# An antibody Fv against an ApeI dehydratase-like protein

Target, a bacterial ApeI dehydratase-like domain-containing protein: MIKHPKLLASEISADKSECILEIYIPKEIIFFLGHFADTPILPGVVQVDWAIYFSEKLMDINKNNIRDIPQVKFTQVIFPDTQLFLSLKRENNKIRFRYFDEINIYSLGIFKI

Starting Fv: VH: QVQLVQSGAEVKKPGASVKVSCKASGYTFWRRIIHWVRQAPGQRLEWMGWINLDDGETKYSQKFQGRVTITRDTSASTAYMELSSLRSEDTAVYYCAGTNFLLGSPRVFGYWGQGTLVTVSS VL: DIQMTQSPSTLSASVGDRVTITCRASQSIIDMVAWYQQKPGKAPKLLIYDADSLQSGVPSRFSGSGSGTEFTLTISSLQPDDFATYYCQQGLSQSPTFGQGTKVEIK

Backbone model:
Amino acid sequence: MIKHPKLLASEISADKSECILEIYIPKEIIFFLGHFADTPILPGVVQVDWAIYFSEKLMDINKNNIRDIPQVKFTQVIFPDTQLFLSLKRENNKIRFRYFDEINIYSLGIFKI
Amino acid sequence: QVQLVQSGAEVKKPGASVKVSCKASGYTFWRRIIHWVRQAPGQRLEWMGWINLDDGETKYSQKFQGRVTITRDTSASTAYMELSSLRSEDTAVYYCAGTNFLLGSPRVFGYWGQGTLVTVSS
Amino acid sequence: DIQMTQSPSTLSASVGDRVTITCRASQSIIDMVAWYQQKPGKAPKLLIYDADSLQSGVPSRFSGSGSGTEFTLTISSLQPDDFATYYCQQGLSQSPTFGQGTKVEIK
């Protein structure tokens, strides 16, 4: 069962406060399996969950310390077989995340730690 | 080092068209998106549209749709912006711009051409 | 379109002054604001992106703050090179928009 995107490349700052990931979202991912659509979309809650997952994995963030997700905005849907970037930036007690490519912003938000 | 170099100033009469070029260099490869932004004297910057130099995909500002055409020559790494049916209010400096998208946003303009003054006078 | 409104339109200041320029978005843009400096006859120069991140090579006397709909650019101690026009810009929507500009002049 595939629950996470394929990580194609990553760059992590020396202090682990900034991270940019190039990811690929395979159509086989479990969140696309269902009876609703010929062209499923990546659920917004999954996008937030992946941002938290990579923050914990790559940036020394303890996900159990996450207190609040004060801002999230979804601007464009993400389809299967999409290659895009995930940016994670830590500023004090906040993590800013963005899903984007050279021309699109798909989603962005902030969570508190 | 991304570098954007534009064609020279133009003087046009109302009703004519103008075509401004923007040669891009220093990109390594990835999708090369060139934006066009203009500035009339004493006015704010105004986004006109973009083109992907590699596949020719474009998007235009609603204000300019129907009068602006953005094209490219991929082998020359050059974008062109053509504005038709010129009016005196189209007198402006026209810029091409590139983004620093790896900073986390496709709409942060870190690279600018030197600007091309287009003067439309009777 | 998301409208960006700057204040003031013109600001007179002396070398050494602290200068603050504000920008309001017509709807939340979270932190998707950039600030540019422009001198006569020159292309805009990026100063600040993501509301508070300083572009490489920009002097540390420049800083940005804000989130949601209200943003500020601050110059902590104005230098002769800083007399220019400043623009904010939202980058959230597919059609980016700019503020009307703030001209910082010698008092």

The site spans a strand surface bearing Phe85, Phe100, Leu108 and the basic Lys89, Arg96 and Arg98, plus a loop from Asp101 to Ile105. Binder residues are prefixed H: (heavy) or L: (light) and numbered sequentially along each chain; target residues have no prefix. All structures and binding effects here are computed, not measured.

## The heavy-chain loops and the light-chain edge

Trial 1 combines H:Phe101Leu and H:Leu102Asn in CDR-H3. Both original residues rest on Phe85, and H:Phe101 also meets Phe100 and Glu102. The pair is predicted to be neutral. The leucine keeps Phe100 and Glu102, while the asparagine only grazes Ile20, so these two contacts with Phe85 seem dispensable.

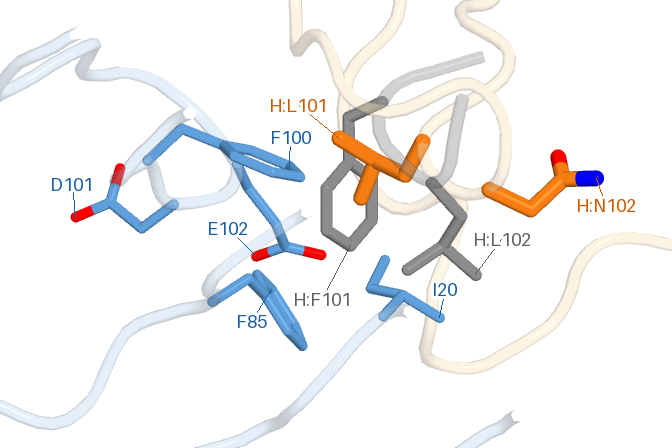
H:Phe101Leu and H:Leu102Asn near Ile20, Phe85, Phe100 and Glu102, with old side chains gray, new ones orange and target residues blue. In every panel, a dashed line is a polar contact in that particular model; a bond that most other predictions lack is treated as absent in the text.

Trial 2 makes H:Arg31Lys, H:Pro106Leu and L:Ile30Leu. The arginine pairs with Glu102, the proline lies against Glu102, Ile103 and Ile105, and the isoleucine touches Gln71, Lys73 and Leu108. This variant is a poorer predicted binder. The lysine preserves the salt bridge, but H:Leu106 trades Ile103 for neighboring residues and L:Leu30 keeps only Lys73. Either loss of nonpolar contact could contribute.

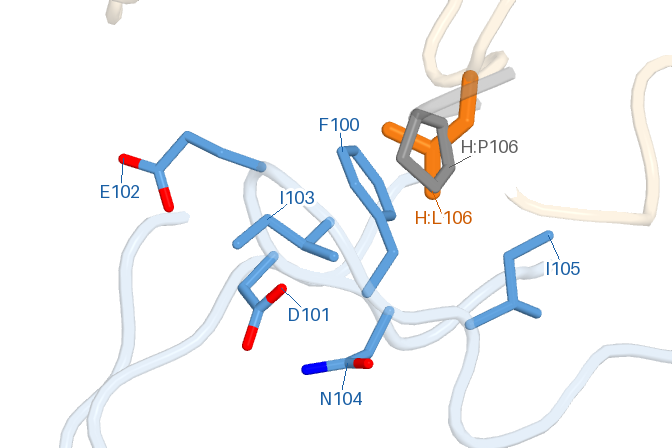
H:Pro106Leu beside target residues Phe100 through Ile105.

Trial 3 tests H:Ile33Ser, at a contact with Ile103, and L:Asp52Ser, where the aspartate pairs with Arg96 but sits near Glu91. Predicted binding is essentially unchanged. H:Ser33 brushes Glu102 and L:Ser52 makes no lasting contact. Removing the aspartate may cancel an attraction and a repulsion together.

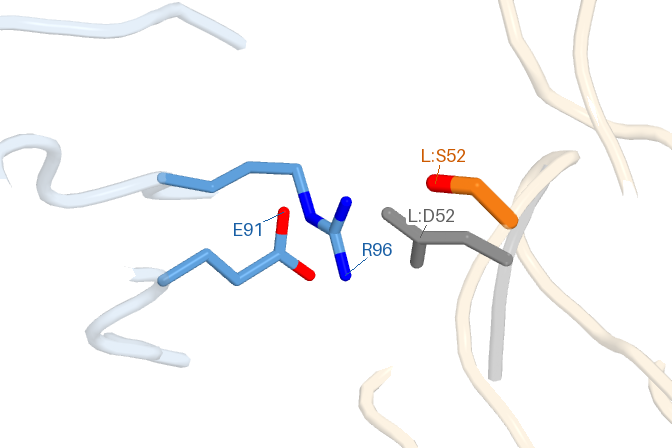
L:Asp52Ser with Glu91 and Arg96.

Trial 4 introduces H:Asn52Phe, at a CDR-H2 position without stable contacts, and H:Leu102Lys, against Phe85. Together they are predicted to stabilize the complex. The new ring covers Glu102 and Ile103, the lysine still lies on Phe85, and H:Ser105 gains a hydrogen bond to Arg98. Added burial of the target loop is a plausible cause, though neither replacement is tested alone. Both carry forward in the best design so far.

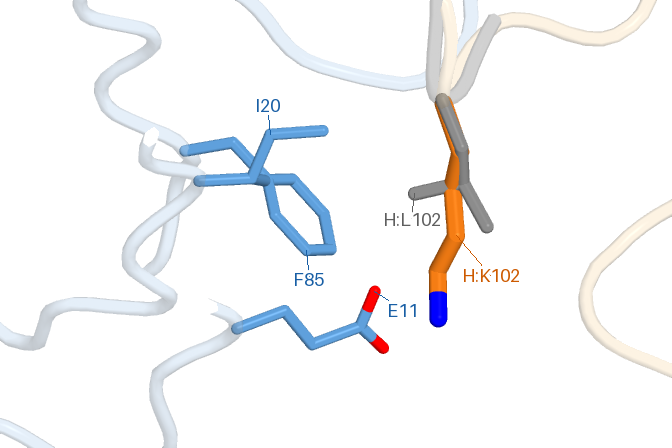
H:Leu102Lys with Glu11, Ile20 and Phe85.

## Around Glu102 and Ile103

Trial 5 applies H:Phe52Met, H:Phe101Met and H:Arg107Trp. H:Phe52 covers Glu102 and Ile103, H:Phe101 spans Phe85 and Phe100 through Glu102, and the arginine touches Ile105 and hydrogen-bonds to the Ile103 backbone. The combination is computed to be unfavorable. H:Met101 retains its partners, but H:Met52 hardly reaches the loop, and the tryptophan keeps Ile105 without the hydrogen bond. Those two losses are the likelier causes.

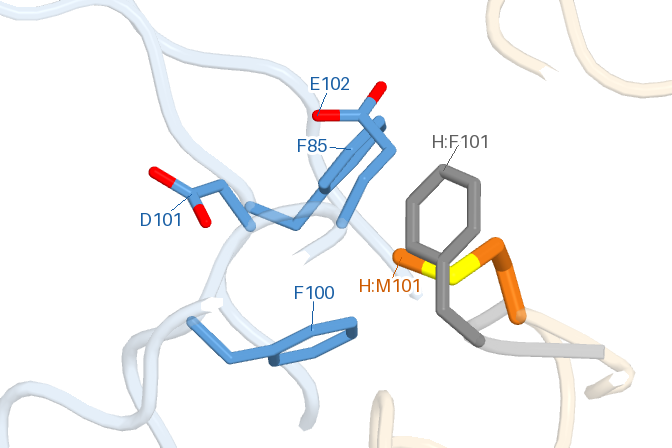
H:Phe101Met with Phe85, Phe100, Asp101 and Glu102.

Trial 6 makes only H:Ile33Ala, shortening a side chain that now just grazes Ile103. It is predicted to be deleterious. The alanine forms a backbone hydrogen bond with Glu102, while H:Ser105 loses its bond to Arg98. These contacts do not clearly explain the result.

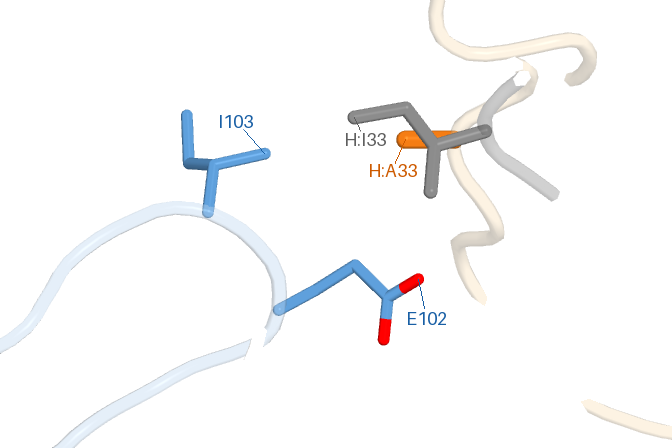
H:Ile33Ala with Glu102 and Ile103.

## The light-chain flanks and CDR-H3

Trial 7, L:Asp52Met, replaces the aspartate between Arg96 and Glu91. The effect is predicted to be neutral. Methionine forms no salt bridge and only skims Glu91. As with serine, lost attraction and relieved repulsion may balance.

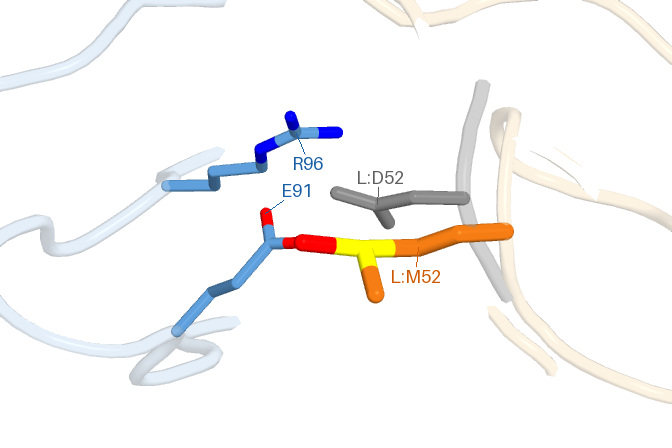
L:Asp52Met with Glu91 and Arg96.

Trial 8 pairs H:Pro106Leu, over Ile103 and Ile105, with L:Leu92Tyr, where the leucine lies on Lys73 and Leu108. The pair is predicted to destabilize the complex. H:Leu106 touches more of the target loop, but the tyrosine finds no steady partner. Losing the Leu108 contact may matter, as may losing proline's constraint on the CDR-H3 backbone.

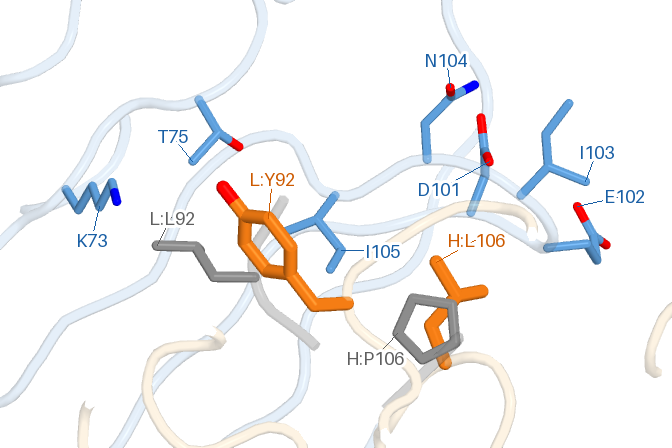
H:Pro106Leu and L:Leu92Tyr with Lys73, Thr75 and Asp101 through Ile105.

## Ile103 and the aromatic patch

Trial 9 tries H:Ile33Val at the glancing contact with Ile103. Predicted binding stays about level. Valine settles against Ile103, suggesting that this smaller branched side chain serves as well as isoleucine.

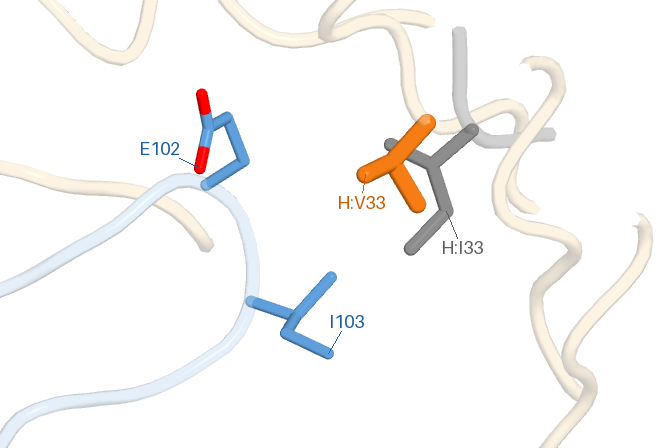
H:Ile33Val with Glu102 and Ile103.

Trial 10, H:Phe101Pro, exchanges the ring that spans Phe85 and Phe100 through Glu102. This is computed to be neutral. Proline keeps only Phe85, but H:Pro106 picks up Phe100, H:Lys102 reaches Glu11, and H:Arg31 forms a backbone hydrogen bond with Glu102. Neighbors apparently compensate.

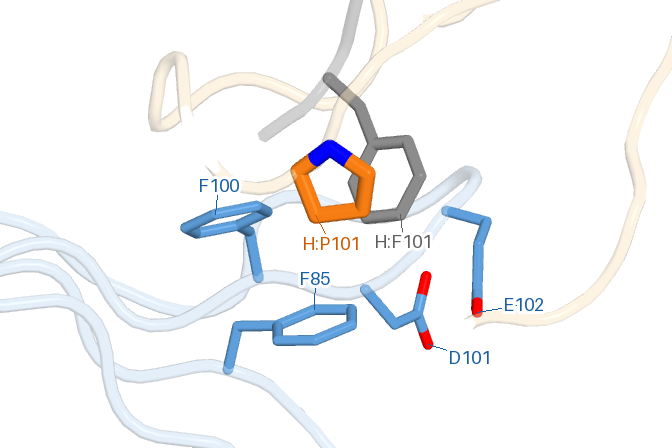
H:Phe101Pro with Phe85, Phe100, Asp101 and Glu102.

## The Leu108 patch and the basic strands

Trial 11 makes L:Ile30Phe in CDR-L1, where isoleucine now touches Gln71, Leu108 and Ile110. The variant is a better predicted binder. The ring lies on Lys73 and Leu108, and elsewhere H:Trp30 gains Gln83 and H:Lys102 gains Glu11. A broad, flat side chain probably suits the surface formed by the leucine and the lysine's hydrocarbon stem. L:Phe30 joins the best design so far.

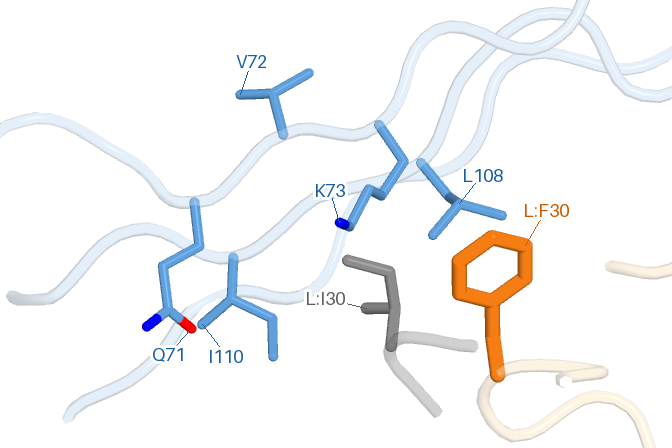
L:Ile30Phe with Gln71, Lys73, Leu108 and Ile110.

Trial 12 combines H:Ser105Leu and L:Asp50Tyr. The serine lightly touches Arg98 and Phe100, and the aspartate forms salt bridges with Lys89, Arg96 and Arg98. The pair is predicted to be strongly deleterious. The leucine has no stable contact, and the tyrosine merely leans on Arg98. Stripping the countercharge from this basic cluster is the likeliest cause, although that replacement is not isolated.

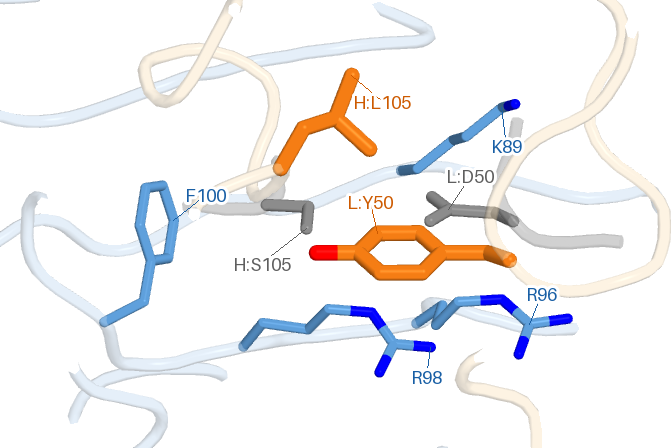
L:Asp50Tyr and H:Ser105Leu with Lys89, Arg96, Arg98 and Phe100.

Trial 13 makes H:Trp30Thr and the reversion L:Phe30Ile. The tryptophan covers Glu22, Gln83, Phe85 and Glu102; the phenylalanine covers Lys73 and Leu108. The result is a poorer predicted binder. Threonine loses hold of the target, while isoleucine touches Gln71, Lys73, Leu108 and Ile110. Trial 11 suggests that the reversion costs something despite this wider reach, and losing the tryptophan may add to it.

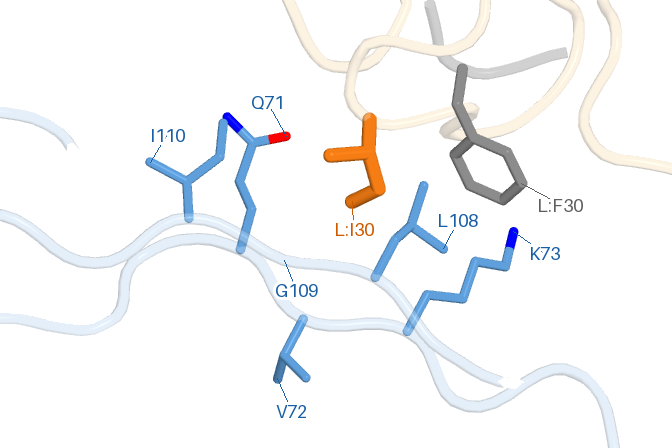
L:Phe30Ile with Gln71, Lys73, Leu108 and Ile110.

## The backbone of the target loop

Trial 14 brings together H:Ile33Ala, H:Phe101Tyr and H:Arg107Asn. The isoleucine grazes Glu102 and Ile103, the phenylalanine meets Phe85, Phe100 and Glu102, and the arginine hydrogen-bonds to the Ile103 backbone. The set is predicted to be beneficial, and all three are kept.

Tyrosine retains the ring's partners. Asparagine keeps the Ile103 bond, packs against that residue and adds a backbone-to-backbone bond with Glu102. H:Ala33 touches Ile103 and bonds to Glu102 through backbone, while H:Arg32 gains a salt bridge with Glu102. Shorter side chains may let the target loop nestle closer. Since H:Ile33Ala alone is unfavorable in trial 6, its effect may depend on its neighbors, or the other replacements may outweigh it.

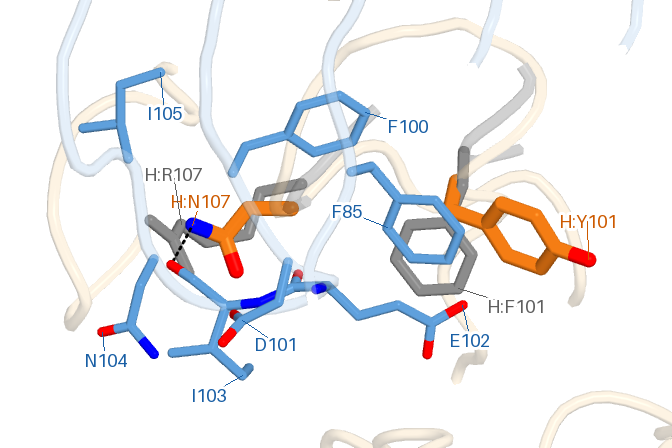
H:Phe101Tyr and H:Arg107Asn with Phe85 and Phe100 through Ile105.

## What the target asks of a binder

The best design overall comes from trial 14 and carries H:Ile33Ala, H:Asn52Phe, H:Phe101Tyr, H:Leu102Lys, H:Arg107Asn and L:Ile30Phe. It is a far better predicted binder than the start, with a confidently modelled interface.

Final Fv: VH: QVQLVQSGAEVKKPGASVKVSCKASGYTFWRRAIHWVRQAPGQRLEWMGWIFLDDGETKYSQKFQGRVTITRDTSASTAYMELSSLRSEDTAVYYCAGTNYKLGSPNVFGYWGQGTLVTVSS VL: DIQMTQSPSTLSASVGDRVTITCRASQSIFDMVAWYQQKPGKAPKLLIYDADSLQSGVPSRFSGSGSGTEFTLTISSLQPDDFATYYCQQGLSQSPTFGQGTKVEIK

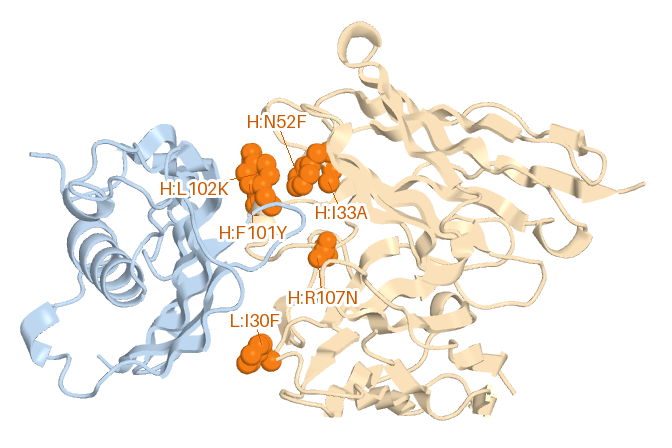
The whole final complex, with the target pale blue, the binder pale orange and side chains that differ from the start as orange spheres.

The predictions favor enclosing the target loop. Ile103 takes ring-bearing neighbors in H:Trp50, H:Phe52 and H:Pro106, while Glu102 takes a positive charge from H:Arg32 and hydrogen bonds from the compact H:Ala33, H:Thr99 and H:Asn107.

On the strands, they favor an aromatic L:Phe30 over Lys73 and Leu108, and the acidic L:Asp31 and L:Asp50 facing Arg96 and Arg98. H:Trp30 at Gln83 and H:Lys102, now salt-bridged to Glu11, complete the interface. H:Tyr101 covers Phe85 and Phe100, though that position tolerates nonaromatic side chains, and L:Asp52 appears replaceable.

The changes to avoid, on the evidence of combined replacements, are chiefly removing the charge at L:Asp50 while enlarging H:Ser105, and also swapping H:Pro106 for leucine, enlarging L:Leu92, giving up the rings of H:Trp30 or H:Phe52, or losing the hydrogen bond to the Ile103 backbone.